Target, a bacterial carrier domain-containing protein: MTREEALAAITKALTETVGSVDGDVTEGTDLVADGMLDSLDSMTFLFELENGLGTKLAAIDEAYEDFRVGALVDIVVQATA

Starting antibody Fv: VH: QVQLLESGAELARPGASVKLSCKASGYTFIGKQMQWVRQRPGQGLEWIGAILPHRGPTRYSQKFKGKATLTADTSSSTASMQLSSLASEDSAVYYCARDTYTLDYWGQGTSVTVSS VL: DIQMTQSPSSLSASLGGKVTITCKANQDVGDDLAWYQHKPGKGPRLLIYYASKLHSGISSRFSGSGSGRDYSFSISNLEPEDAATYYCLQDRKTPGTFGGGTKLEIK

Structure prediction before any mutation:
Amino acid sequence: MTREEALAAITKALTETVGSVDGDVTEGTDLVADGMLDSLDSMTFLFELENGLGTKLAAIDEAYEDFRVGALVDIVVQATA
Amino acid sequence: QVQLLESGAELARPGASVKLSCKASGYTFIGKQMQWVRQRPGQGLEWIGAILPHRGPTRYSQKFKGKATLTADTSSSTASMQLSSLASEDSAVYYCARDTYTLDYWGQGTSVTVSS
Amino acid sequence: DIQMTQSPSSLSASLGGKVTITCKANQDVGDDLAWYQHKPGKGPRLLIYYASKLHSGISSRFSGSGSGRDYSFSISNLEPEDAATYYCLQDRKTPGTFGGGTKLEIK
Repeated sequence: MTREEALAAITKALTETVGSVDGDVTEGTDLVADGMLDSLDSMTFLFELENGLGTKLAAIDEAYEDFRVGALVDIVVQATA
Repeated sequence: QVQLLESGAELARPGASVKLSCKASGYTFIGKQMQWVRQRPGQGLEWIGAILPHRGPTRYSQKFKGKATLTADTSSSTASMQLSSLASEDSAVYYCARDTYTLDYWGQGTSVTVSS
Repeated sequence: DIQMTQSPSSLSASLGGKVTITCKANQDVGDDLAWYQHKPGKGPRLLIYYASKLHSGISSRFSGSGSGRDYSFSISNLEPEDAATYYCLQDRKTPGTFGGGTKLEIK
């Protein structure tokens, strides 16, 4: 999928996890550092993202800590290529 | 030591519902997916669905939408599956399994028998 | 749905021998392929994940290889407790799907 499609999927998973999102979500956003996700909500976010994609994100394991949206977009584009 | 302990065997009439339980111990229940799989007599394994106990989102195989309902109770570390509108083809052994990088620990299975 | 074709459906082998079981996917599943041992009255036991990695506590007599669509699983130096049914699982794409199983008997 394209980077725009990946960003939309990430944004949808974020909204499904936390409800409404204040402000724009861009590739420059860091979901954890910007306070949008805590550690438990990051697990729900990943579940919702994989559910929306219909595919496992093998690059993301339990130790994964990089919640910059640009990094997540890279992973999604690679997993769906 | 991870353990998943499933509820006991069920005998049901066609059209009834049953609720199967899976009690988890030895790990942090809230943060890991629980998945459900069945095996009908003489057949292989079929995936039913998954739940993440944190906030309770679910995912179902299309075949089991409307048949299975997954829930989780974090205070008791218990995942549950309700099977509704039971028919003879629902007679099977039902497993819960913890998902991390794959289905790494499984319960012992619950036998469900549907007979008229 | 991804179809997993597992071969053979059954086989018989001698103590101390070696067996090899294969799974073929009809689509690319990368390394998202696991192998399970299943004995009657018990839950399946994870042996191999990510196509080739041993699960914690599993004997190195068990091994896995392959990628993409073609995967192999082997048991060396067969022991009586290896008598079981073995399954592969792909969990790359939803829904996860299992191979049809291989029943192993030890003579």

The site combines a helical face (T17, V18, L40, D41, M43, T44, F47, E48, E50, N51) with loop residues (G54, T55, K56, A58, D61, E62). Target residues carry no prefix; H: and L: mark the antibody's heavy and light chains, each numbered sequentially. All structures and outcomes here are computed, and none is confirmed by experiment.

The starting design is the initial running best. H:A50P replaces a CDR-H2 alanine that grazes F47. In terms of predicted binding, it is a large step backward. The model cannot place the variant reliably; proline may distort the backbone at the base of this loop.

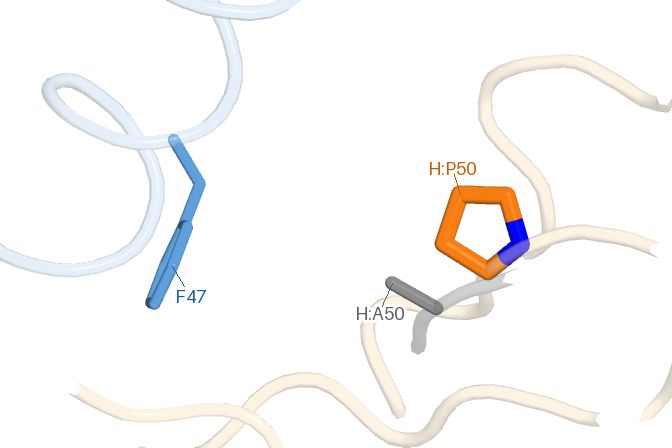
H:A50P beside F47, with the old side chain gray, the new one orange and the target blue. In every panel, a dashed line is a polar contact in that particular model; the text goes by what most predictions agree on, which may be fewer bonds.

H:R55Y and H:T58M replace an arginine that salt-bridges D41 and rests against T44, and a threonine that skims F47 and N51. Benchmarked against the running best, the variant ranks far lower for predicted binding. No dependable pose emerges. Losing the positive charge opposite D41 is a plausible cause, though not an isolated one.

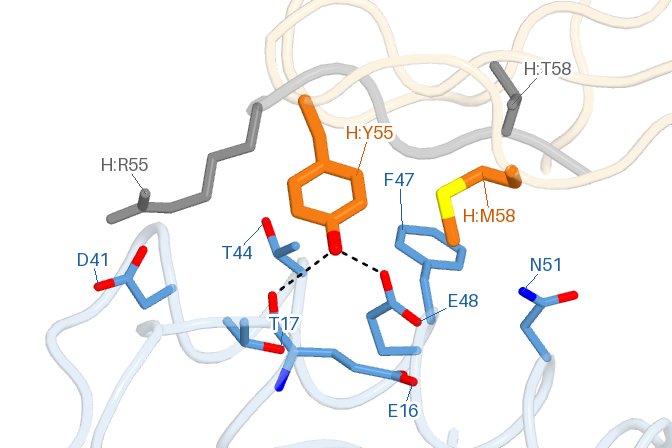
H:R55Y and H:T58M, with target residues including D41, T44, F47 and N51.

H:K32G, H:L52I and L:R92F come together. H:K32 pairs with E62, H:L52 lies against M43, T44 and F47, and L:R92 makes backbone hydrogen bonds with T55 and K56. The computed outcome is a large loss of binding. The new contacts are uncertain, but glycine cannot keep the salt bridge, and isoleucine's branching may fit the helix poorly.

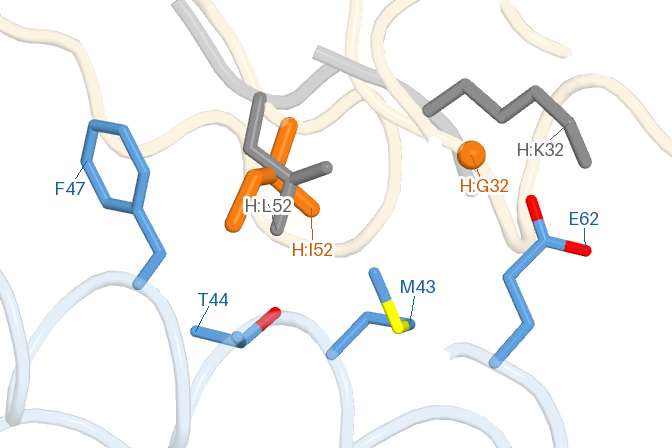
H:L52I and H:K32G with M43, T44, F47 and E62.

H:L52Y, L:D32K and L:T94S alter that same leucine, an aspartate at the fringe of K56 and A58, and a threonine held against G54 by a backbone hydrogen bond. In the model, this set seems to hurt binding badly. The pose is unresolved. Tyrosine could crowd the helix, and lysine could repel K56.

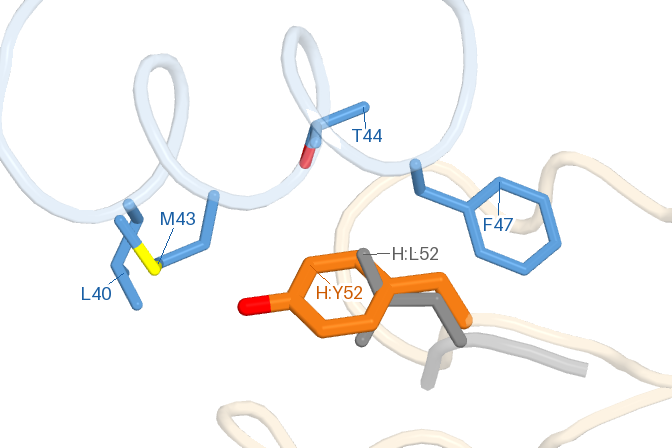
H:L52Y with L40, M43, T44 and F47.

H:H54R replaces a histidine that leans on L40, hydrogen-bonds to D41 and has a backbone hydrogen bond with T44. The variant is predicted to perform worse than the running best. Arginine keeps the L40 packing, bonds to its backbone and salt-bridges D41, while H:D99 gains a bridge to K56. The T44 bond disappears, however, suggesting that histidine's fit matters more than added charge pairs.

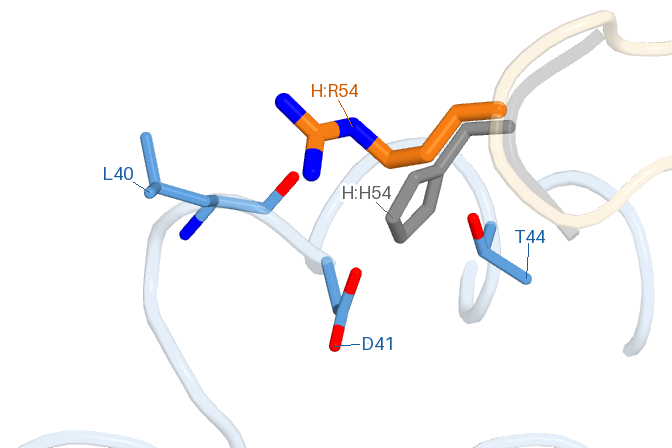
H:H54R with L40, D41 and T44.

H:Y101D and L:R92L change CDR3 residues that make backbone hydrogen bonds with K56 and, for L:R92, also T55. For predicted binding, the pair is an improvement and becomes the running best. Those bonds persist, leucine settles against K56, and L:D32 gains a salt bridge to it. Both replacements make the binder more negative, which probably suits this lysine.

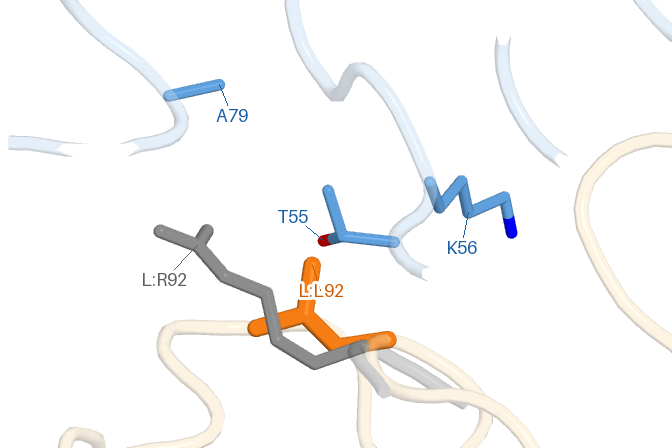
L:R92L with T55, K56 and A79.

H:I30R and L:L92S replace hydrophobic residues lying against L40 and K56, respectively. Against the running best, the variant ranks far lower for modelled binding. Arginine still meets L40 and serine keeps the backbone bonds, but the K56 packing and the L:D32 bridge vanish. A looser hold on K56 may contribute.

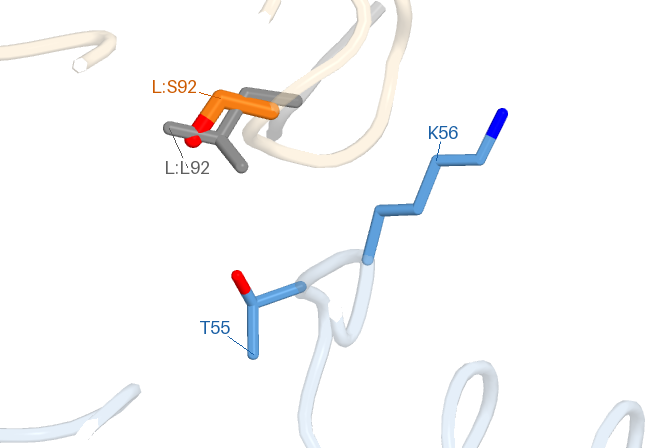
L:L92S with T55 and K56.

H:G31T and H:D101E replace a glycine that brushes M43 and the aspartate with a backbone bond to K56. The outcome is a predicted gain in binding, and both carry forward. Threonine only skims L40 and M43, glutamate keeps the bond, and L:L92 loses its K56 packing. These contacts do not explain the gain.

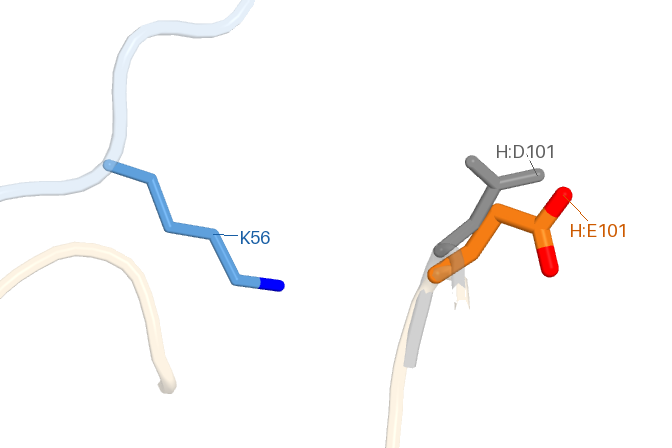
H:D101E beside K56.

H:R55K replaces the arginine that bridges D41, rests on T44 and by now hydrogen-bonds to the T17 backbone. It seems to help computed binding and joins the running best. Lysine keeps all these contacts, so the reason is unclear; its smaller charged tip may fit more easily.

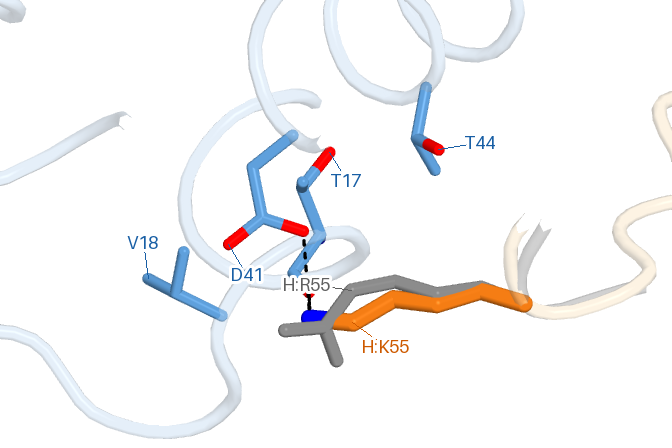
H:R55K with T17, V18, D41 and T44.

H:T58R and L:T94E replace the threonine bordering F47 and N51 and the one against G54. The variant performs far worse than the running best in prediction. Arginine stays peripheral, while glutamate keeps the G54 backbone bond but loses the packing. That loss, or either new charge, could be responsible.

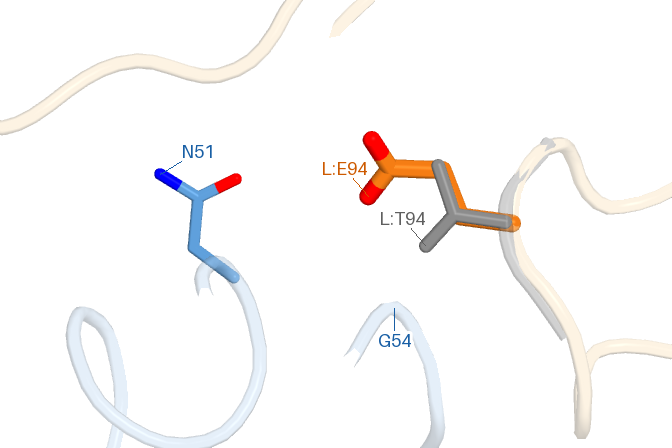
L:T94E with N51 and G54.

H:I30W, H:P57I and H:T58D change the isoleucine on L40, a proline against T44 and F47, and the threonine skimming F47 and N51. In terms of expected binding, this is a large step backward. No trustworthy complex results. Removing proline may loosen CDR-H2, and tryptophan may be too bulky beside L40.

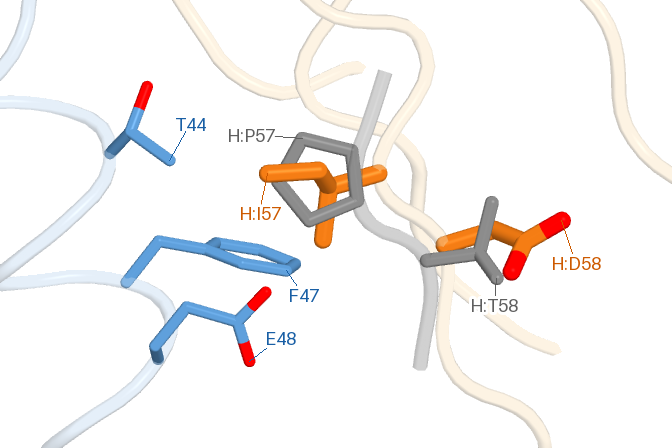
H:P57I and H:T58D with T44, F47 and E48.

H:T100V replaces a CDR-H3 threonine just within reach of E62. It ranks about equally for predicted binding, and the running best is unchanged. Valine sits more closely against E62, but a nonpolar contact with glutamate probably offers little.

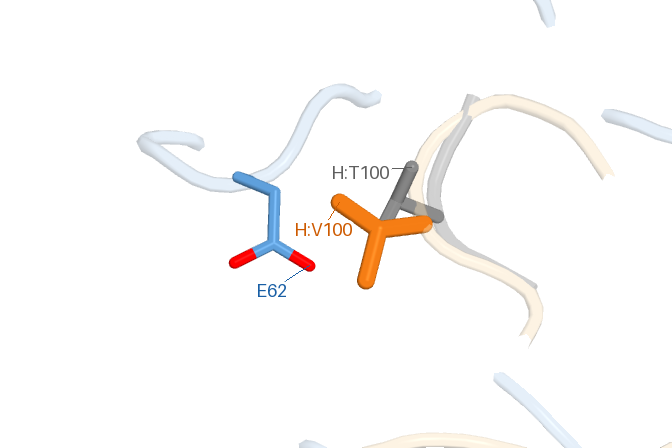
H:T100V beside E62.

H:T31I and H:R59D replace the threonine near L40 and M43 and an arginine lying across F47 and N51. The computed outcome is a loss of binding. Isoleucine merely grazes L40, and aspartate retains only N51, perhaps because it is too short and polar to cover the F47 ring.

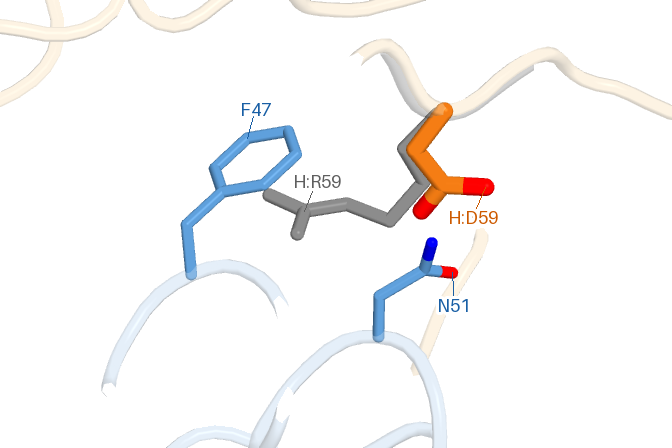
H:R59D with F47 and N51.

H:G56S, H:D99Y and L:D32E replace a glycine without stable target contact, an aspartate that hardly reaches K56, and the aspartate bridging K56. The set seems to help modelled binding and becomes the running best. Serine remains unengaged, tyrosine hydrogen-bonds to K56, and glutamate adds packing to the salt bridge. The longer side chains likely enclose the lysine better, though no single replacement can be credited.

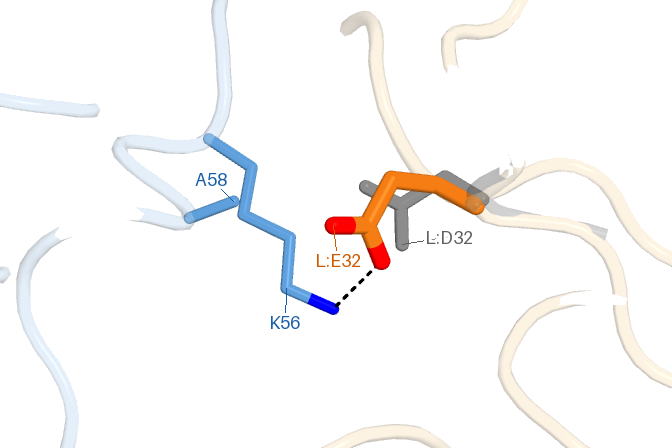
L:D32E with K56 and A58.

H:L52S and H:T58L replace the leucine spanning M43, T44 and F47 and the threonine at the edge of F47 and N51. The variant is predicted to perform far worse than the running best. Serine reaches only F47, and the new leucine stays marginal. H:K32 also loses its packing with E62, and H:K55 with T44, so shrinking H:L52 may unsettle the wider interface.

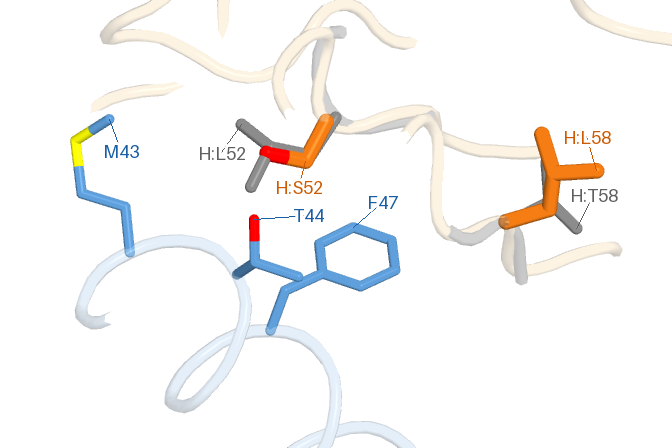
H:L52S and H:T58L with M43, T44 and F47.

The overall best carries H:G31T, H:R55K, H:G56S, H:D99Y, H:Y101E, L:D32E and L:R92L. It ranks far above the start for predicted binding, with a confidently modelled interface.

Final design: VH: QVQLLESGAELARPGASVKLSCKASGYTFITKQMQWVRQRPGQGLEWIGAILPHKSPTRYSQKFKGKATLTADTSSSTASMQLSSLASEDSAVYYCARYTETLDYWGQGTSVTVSS VL: DIQMTQSPSSLSASLGGKVTITCKANQDVGDELAWYQHKPGKGPRLLIYYASKLHSGISSRFSGSGSGRDYSFSISNLEPEDAATYYCLQDLKTPGTFGGGTKLEIK

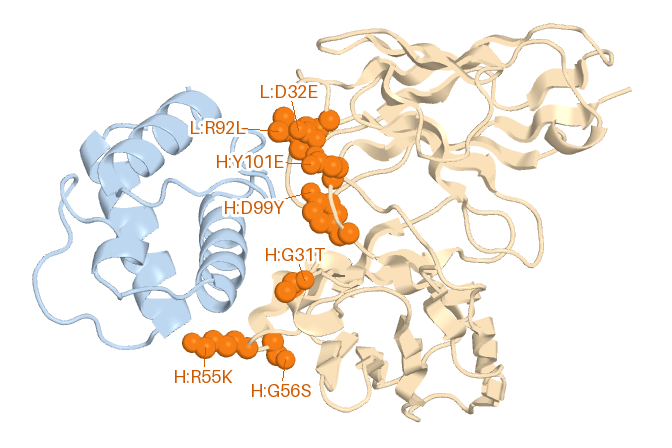
The final complex, target pale blue and binder pale orange, with side chains that differ from the start as orange spheres.

On the helical face, the predictions favor close nonpolar packing: H:I30 on L40, H:L52 across M43, T44 and F47, and H:A50 and H:P57 around F47, joined by H:Q33 and the long H:R59. Beside D41, they prefer H:H54 and H:K55 to arginine at either position.

Along the loop, they favor surrounding K56 with acidic L:E32 and L:D91 and hydrogen-bonding H:Y99, while H:K32 pairs with E62. H:E101, L:L92 and L:T94 hold the G54 to K56 stretch through backbone hydrogen bonds, with L:K93 against T55.

The predictions disfavor H:A50P. They also argue against changing the size or shape of H:L52, replacing H:T58 or L:T94, uncovering F47 and adding positive charge near K56, although those cautions rest on combined replacements.